Mutating a minibinder against the ascorbate-specific PTS IIB component

The target was the IIB component of an ascorbate-specific phosphotransferase system (PTS) from Bacillota: MMKKGLVVCRTGMGSSMMLCIKLNSVIEKNHFPLELEHDVLSGVGMHRPDVVIIMNDLAEEFEGKDVYVIGIKDIMDTKYMEQELRKFFEKCGEKLIK

The starting design was a 92-residue minibinder: NIMLRRLEKALDYLEEYLDKYEDAKDDPAARESLKMWVDFLYSVLIEIYEDDGELDDDIKDELDEISDIEDYFEALEKFADFLDDQIEELEQ

In silico complex, binder last:
């Protein structure tokens, strides 16, 4: 039931942490059963996530990978984040309470 | 309390950033990233207080004052202080 999300960025300048702050706000507001971890691209192999969440500039790094990927265009667009997370949970067969 | 949990998460990640990137305060190459964090935190905190209907003039003025600090690393430290104080108040 609780899913694991991995937030990934290219560099260690903290962009994945910013994204985590915004995503946690969306998760709390919507009661999504999702826990987040974050790492840089070179650390991805140490994780077993149910979903990978990235800024769109990393999308090519995950092409053809057998993992669900959410690409974020605008870190301030929480409605888009909510919509993409709802799609993920629908594919997992989770019943979400609105 | 959803506002309390959001503030706690913001503080946790901000403290992780400040600890991991302590050297950024003396690094000219980090200036843009530090400014991004200041602007980001300001926006996030405004959003958190607005969502809970708790954004009053005192909170807004304090956030404005912190975001205007010229030393971006110092501003982030002041955001952490603000978060610590607010969390402590809410837990009482």
């Amino acid at each position: 039931m609780m899913k694991k999300g991995l937030v990934v960025c290219r560099t260690g300048m903290g962009s994945s942490m910013m994204l985590c702050i915004k995503l946690n706000s969306v998760i709390e507001k919507n009661h999504f059963p999702l826990e987040l971890e974050h790492d840089v691209l070179s650390g991805v192999g140490m994780h077993r996530p149910d979903v990978v969440i990235i800024m769109n500039d990393l999308a090519e790094e995950f092409e053809g990978k057998d993992v669900y990927v959410i690409g974020i265009k605008d870190i301030m667009d929480t409605k888009y984040m909510e919509q993409e997370l709802r799609k993920f949970f629908e594919k997992c067969g989770e019943k979400l309470i609105k | 309390n959803i506002m309390l949990r959001r503030l706690e998460k913001a503080l946790d990640y901000l403290e992780e950033y400040l600890d991991k990137y302590e050297d950024a305060k003396d690094d000219p190459a980090a200036r843009e990233s530090l400014k991004m964090w200041v602007d980001f935190l300001y926006s996030v905190l405004i959003e958190i207080y607005e969502d809970d209907g708790e954004l009053d003039d005192d909170i807004k003025d304090e956030l404005d004052e912190i975001s205007d600090i010229e030393d971006y690393f110092e501003a982030l430290e002041k955001f952490a202080d603000f978060l610590d104080d607010q969390i402590e108040e809410l837990e009482q």

The site centred on a target helix bearing hydrophobic Met17, Met18, Cys20 and Ile21, followed by polar Lys22, Asn24, Ser25, Glu28 and Lys29. Nearby lay His38 on a strand, and Gly12, Met13, Ile75 and Met76 in loops. The binder's first helix set Tyr13 against the hydrophobic stretch and Arg5 and Arg6 against the polar one, while its second helix supplied Trp37, Phe40 and Glu47. All structures and effects on binding described here were computed by a predictive model, not measured.

Round 1 combined I2E, A10V, A30T and W37F, and ranked lower than the starting design, which was kept. The binder's Trp37 had covered target Met17, Met18 and Ile21, whereas the smaller phenylalanine missed Met17. Glutamate at position 2 lost the isoleucine's packing and brought a negative charge near target Glu28. Either change could have hurt, but neither was tested alone.

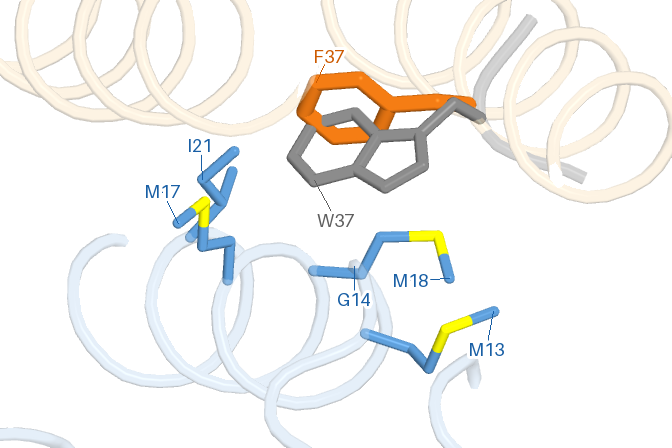
W37F, with the old side chain in gray, the new one in orange, and target residues including Met17, Met18 and Ile21 in blue. Here and below, any dashes link polar atoms that lie close in one sampled model; the text goes by what most predictions agree on, which may be fewer bonds.

In round 2, Y21V made the design more likely to bind, by the model, and was carried forward. On the binder's first helix, Tyr21 had rested on target Gly12 and Met13 and hydrogen-bonded to the Gly12 backbone. Valine only grazed Met13, but binder Ser33 gained a hydrogen bond to that residue's backbone. Removing the bulky ring may have let the loop settle more comfortably against the binder.

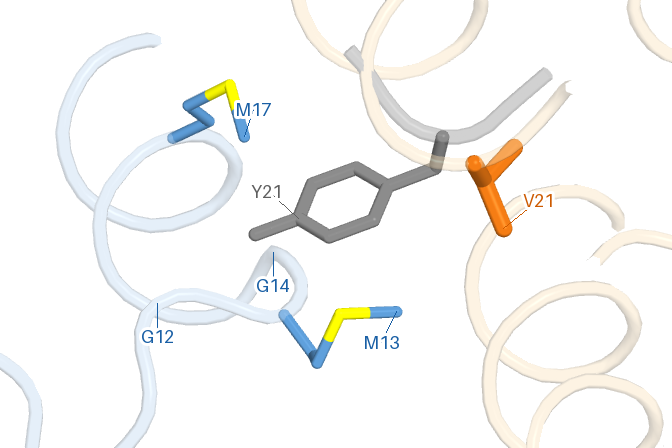
Y21V beside target Gly12, Met13, Gly14 and Met17.

Round 3 tried I2V, which ranked about level with the best design so far and was not kept. Near the start of the first helix, valine lay against target Glu28, which isoleucine now only brushed. Elsewhere, binder Ser33 lost its hydrogen bond and Phe40 drew away from target Ile75 and Met76, with no evident net cost.

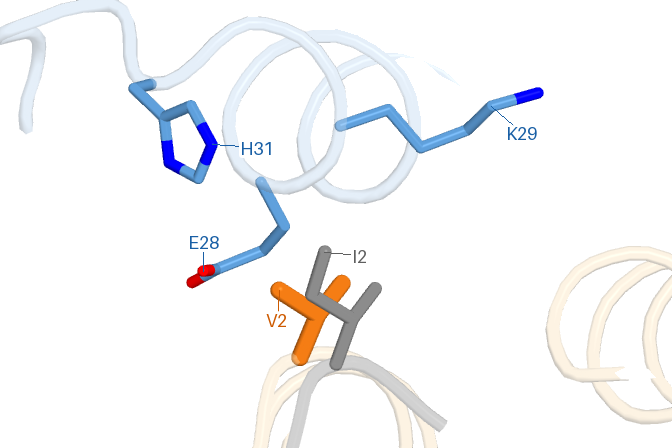
I2V near target Glu28, Lys29 and His31.

With R5N, E16Q, V21I and F40Y, round 4 ranked far lower and was discarded. The binder's Arg5 salt bridge to target Glu28 became a hydrogen bond, and Gln16 lost the bond that glutamate had made to target His38. Binder Phe40 had nestled among target Met18, Ile21, Lys22, Ile75 and Met76, but tyrosine kept only Met18 and Ile75. Its hydroxyl may suit that largely nonpolar patch poorly, though the weakened polar contacts could matter as much.

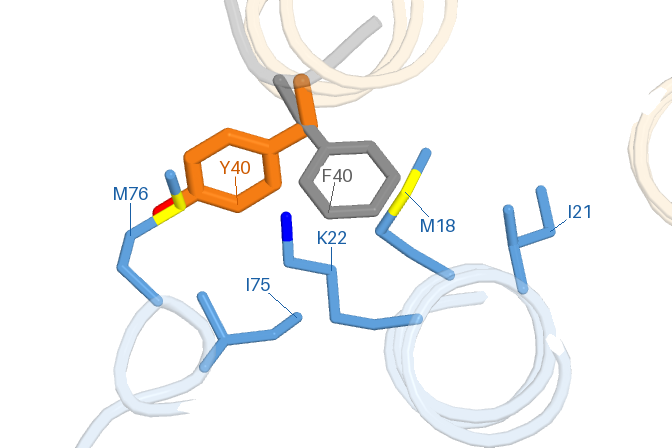
F40Y among target Met18, Ile21, Lys22, Ile75 and Met76.

S33D, in round 5, left the ranking essentially unchanged, so serine stayed. On the second helix, aspartate gave up the hydrogen bond to the target's Met13 backbone and made only faint contact there. That bond therefore seemed dispensable, and an unlikely sole explanation for the gain in round 2.

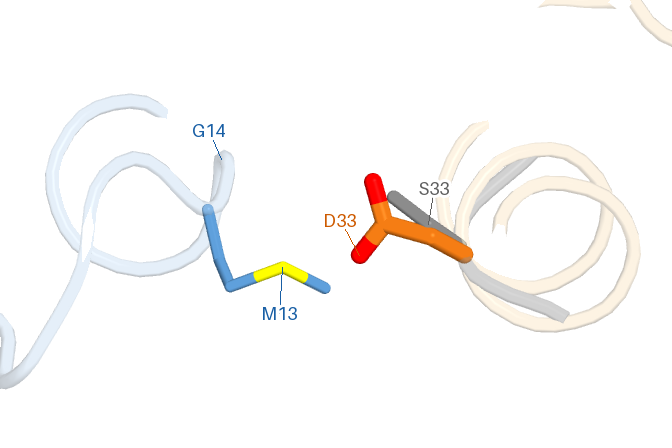
S33D next to target Met13 and Gly14.

Round 6 brought together E16D, V21A, S33Q and D51Y, and the model judged the result far less likely to bind. Asp16, one carbon shorter than glutamate, still met target Met17 but no longer bonded to His38. Tyrosine at binder position 51 removed a salt bridge to target Lys29 and found no lasting partner. New packing of Gln33 on target Met13 apparently could not offset such losses, and the set was dropped.

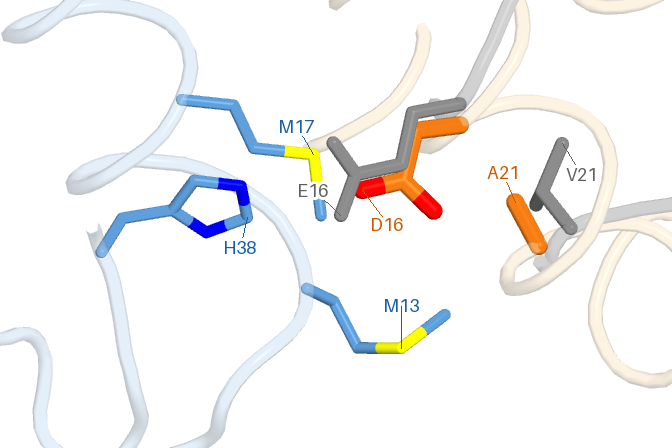
E16D and V21A with target Met13, Met17 and His38.

Round 7 made the single mutation A10G, which ranked far lower and was rejected. Both alanine and glycine merely skimmed target Ile21, so the contacts did not explain the fall. Glycine tends to destabilize helices, and it may have loosened the binder's first helix between the contact residues Lys9 and Tyr13.

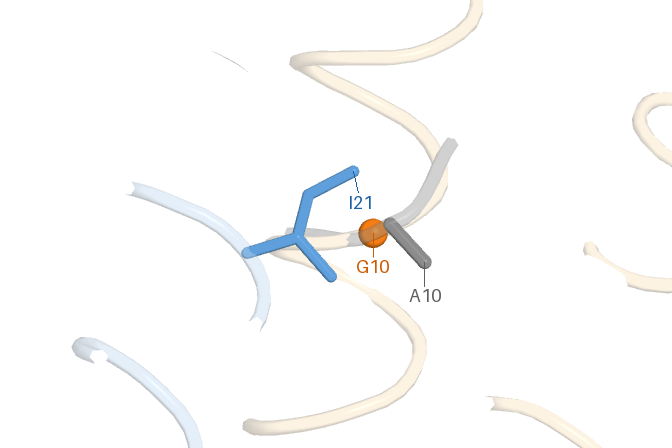
A10G opposite target Ile21.

The round 8 variant, carrying I2V, K9E, V21A and F40E, ranked lower and was set aside. Binder Glu9 gained a hydrogen bond to target Asn24. Glu40 formed a salt bridge with target Lys22 but lost the ring's contacts with Ile21 and Met76, while binder Glu47 switched from Lys22 to Lys29. The new polar pairings may have been poor compensation for placing a charge on a hydrophobic patch.

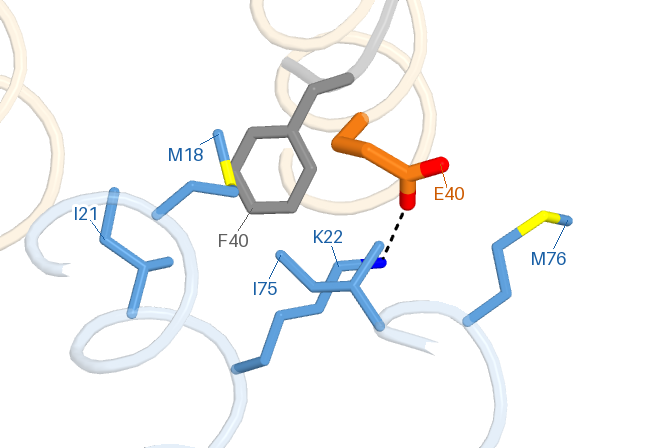
F40E facing target Met18, Ile21, Lys22, Ile75 and Met76.

In round 9, Y13W and F40P left the design far less likely to bind, by the model, and neither was retained. Tryptophan at binder position 13 reached target Leu36 and His38 but left Met17. Proline at position 40 held only target Met18 and Met76, and the binder's Glu47 lost its salt bridge to Lys22. Proline lacks a backbone hydrogen-bond donor and may have distorted the second helix, although its effect could not be separated from the tryptophan's.

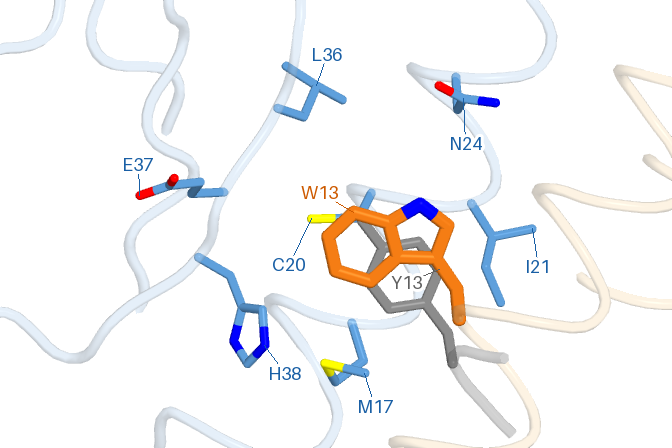
Y13W with target Met17, Cys20, Ile21, Leu36 and His38.

Round 10 paired R6M with D52M and ranked higher, becoming the best design so far. Binder Arg6 had hydrogen-bonded to target Ser25 but sat close to the positive Lys29. Methionine removed that likely repulsion and lay along Ser25, Glu28 and Lys29, a reminder that charged side chains also offer nonpolar stems for packing. On the second helix, Ser43 and Val44 met target Met76, Val44 left Ile21, and Glu47 gained a hydrogen bond to target Thr78. Position 52 had no consistent target contact before or after, making R6M the likelier, though unproven, cause.

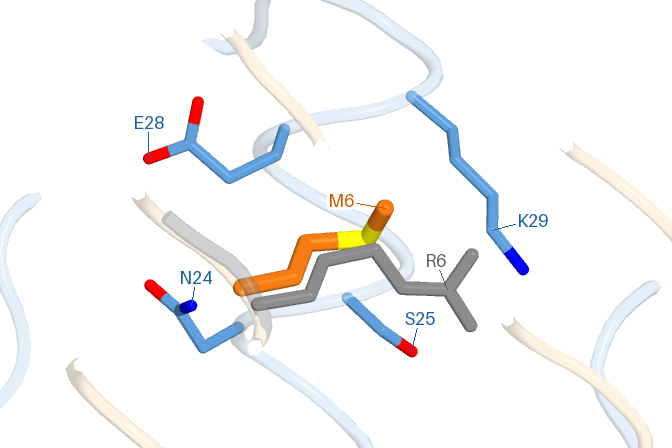
R6M alongside target Asn24, Ser25, Glu28 and Lys29.

A30M made no appreciable difference to the ranking in round 11 and was not adopted. The longer side chain stretched from the second helix to target Met13, which alanine had not reliably reached. Extra contact with this loop seemed to be worth little.

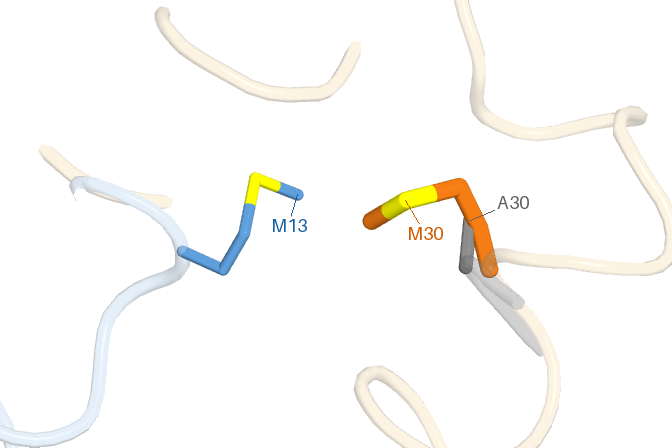
A30M near target Met13.

After S33N in round 12, the design was about as likely to bind as before, by the model, and serine again remained. Binder Ser33 by now had no persistent contact with the target, and asparagine only brushed Met13, consistent with a tolerant position at the rim.

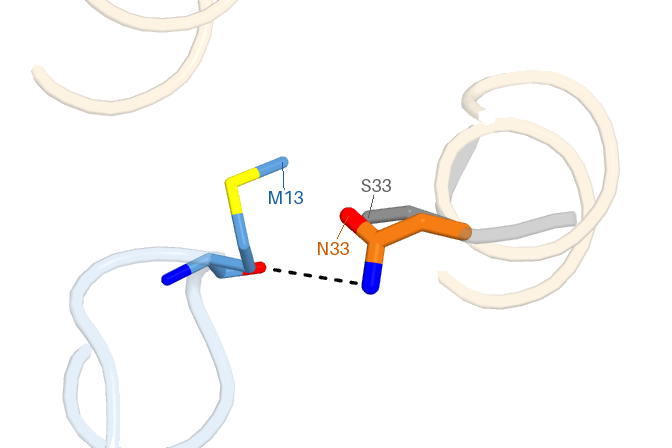
S33N beside target Met13.

Round 13 tested I2V with S43E, and the ranking held about steady, so the best design so far stood. Valine met target Glu28 as isoleucine had, and glutamate leaned on target Met76 as serine had. With the same partners on both helices, there was little apparent reason for a change.

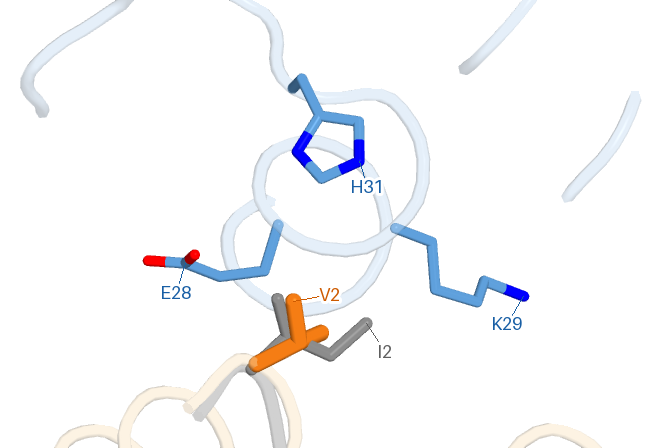
I2V with target Glu28, Lys29 and His31.

R5F and Y17V together ranked far lower in round 14 and were discarded. Binder Phe5 lay against target Asn24 and Glu28 but could not replace the arginine's salt bridge. Val17 kept contact with target Met17 while losing the tyrosine's reach to Gly14, and binder Ser43 and Val44 both slipped off target Met76. The missing charge, the missing tyrosine ring or both may have been responsible.

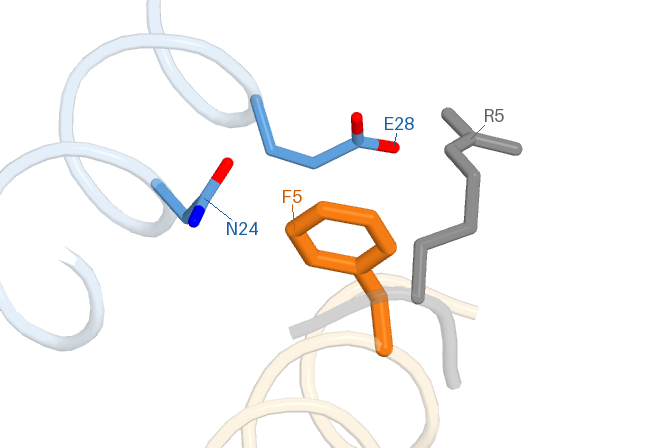
R5F next to target Asn24 and Glu28.

Round 15 introduced I2L, Y17K, F40M and E47L, a set that the model found far less likely to bind and that went no further. The variant could not be placed reliably on the target, so its contacts were unknown. The mutations had removed the binder's Tyr17 and Phe40 rings, along with the Glu47 carboxylate that engaged target Lys22 and Thr78. Losing supports on both helices at once was a plausible cause.

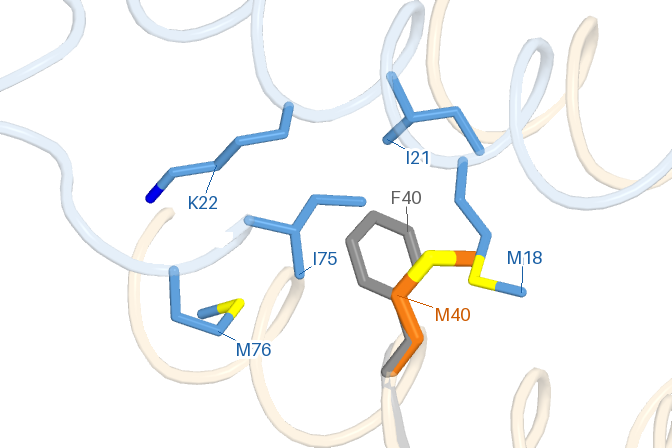
F40M, with the variant superimposed on the earlier design's pose, among target Met18, Ile21, Lys22, Ile75 and Met76.

In round 16, Y13F, W37Y, L41F and D51E ranked far lower, and none was kept. Again the predicted arrangement was too uncertain to read. Beforehand, binder Tyr13 and Trp37 had both covered target Met17 and Ile21, Leu41 had grazed Ile21, and Asp51 had paired with target Lys29. Each mutation was fairly conservative, but together they may have spoiled the fit around the centre of the site.

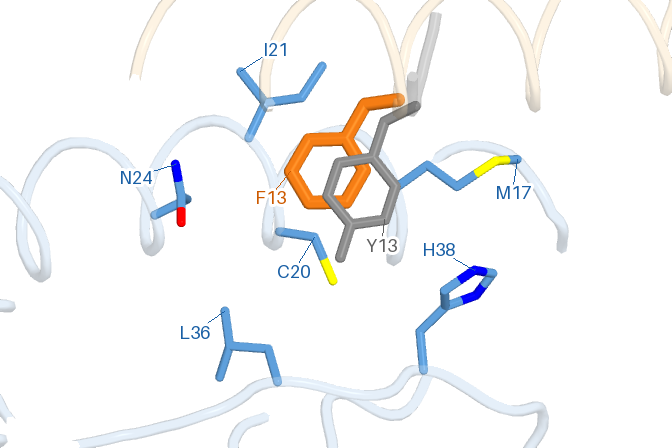
Y13F, with the variant overlaid on the earlier design's pose, near target Met17, Cys20, Ile21 and His38.

Round 17 altered the second helix with Y42R, S43E, V44T and I48F, and ranked higher, so all four were carried forward. Where binder Ile48 had contacted target Ser25, phenylalanine also reached the hydrophobic Ile21. Position 44 traded target Met76 for Lys22 on becoming threonine, Glu43 stayed on Met76, and position 42 remained without a regular target partner. Better coverage of Ile21 was a reasonable explanation, and S43E had done little in round 13, but no single mutation could be credited.

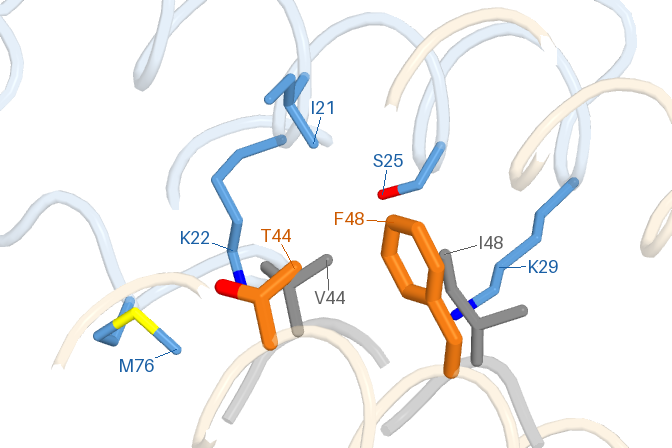
V44T and I48F with target Ile21, Lys22, Ser25, Lys29 and Met76.

Round 18 applied I2P, E16R, Y17W and V21I, which made binding less likely, by the model, and were not kept. Binder Trp17 added contact with target Gly14, but Pro2 scarcely reached target Glu28 and the new isoleucine lost touch with Met13. Arg16 stayed on target Met17 without the hydrogen bond to His38. That bond had also vanished in rounds 4 and 6, suggesting that it mattered, though other mutations were present each time.

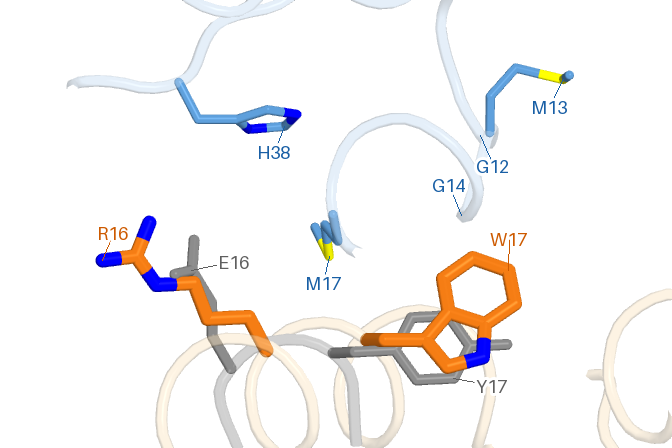
Y17W and E16R near target Met13, Gly14, Met17 and His38.

The best design overall came from round 17 and carried R6M, Y21V, Y42R, S43E, V44T, I48F and D52M. It ranked far higher than the start, and its interface was predicted with confidence.

Its sequence was: NIMLRMLEKALDYLEEYLDKVEDAKDDPAARESLKMWVDFLRETLIEFYEDMGELDDDIKDELDEISDIEDYFEALEKFADFLDDQIEELEQ

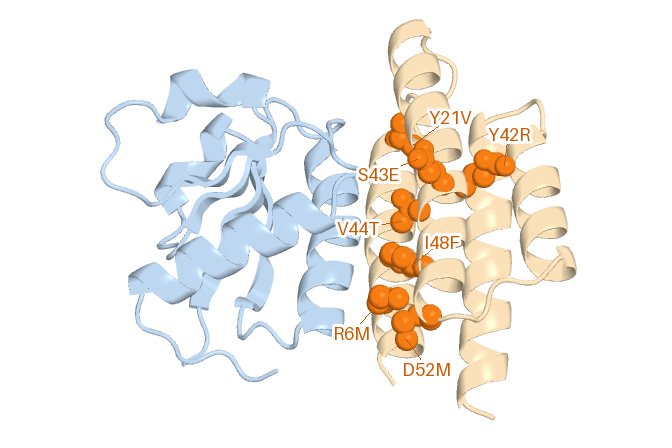
The whole final complex, with the target in pale blue, the binder in pale orange and the side chains that differ from the start as orange spheres.

The predictions favored an aromatic centre, with binder Tyr13, Trp37, Phe40 and Phe48 gathered around target Ile21 and between them covering Met17, Met18, Ile75 and Met76. Around it they favored acidic side chains with specific partners: binder Glu16 for target His38, Glu47 for Lys22 and Thr78, and Asp51 for Lys29. An uncharged, flexible methionine suited binder position 6, and compact valine was preferred to tyrosine at position 21. Binder Arg5 and Tyr17 appeared worth keeping, although the arginine's salt bridge was absent from the final model. Binder positions 2, 30 and 33 tolerated the single mutations tried without gaining from them.

The clearest thing to avoid was glycine at binder position 10. Less certainly, because the evidence came from combined mutations, the predictions disfavored replacing Phe40, shrinking Trp37, breaking the acidic contacts, and setting a positive charge beside the target's Lys29.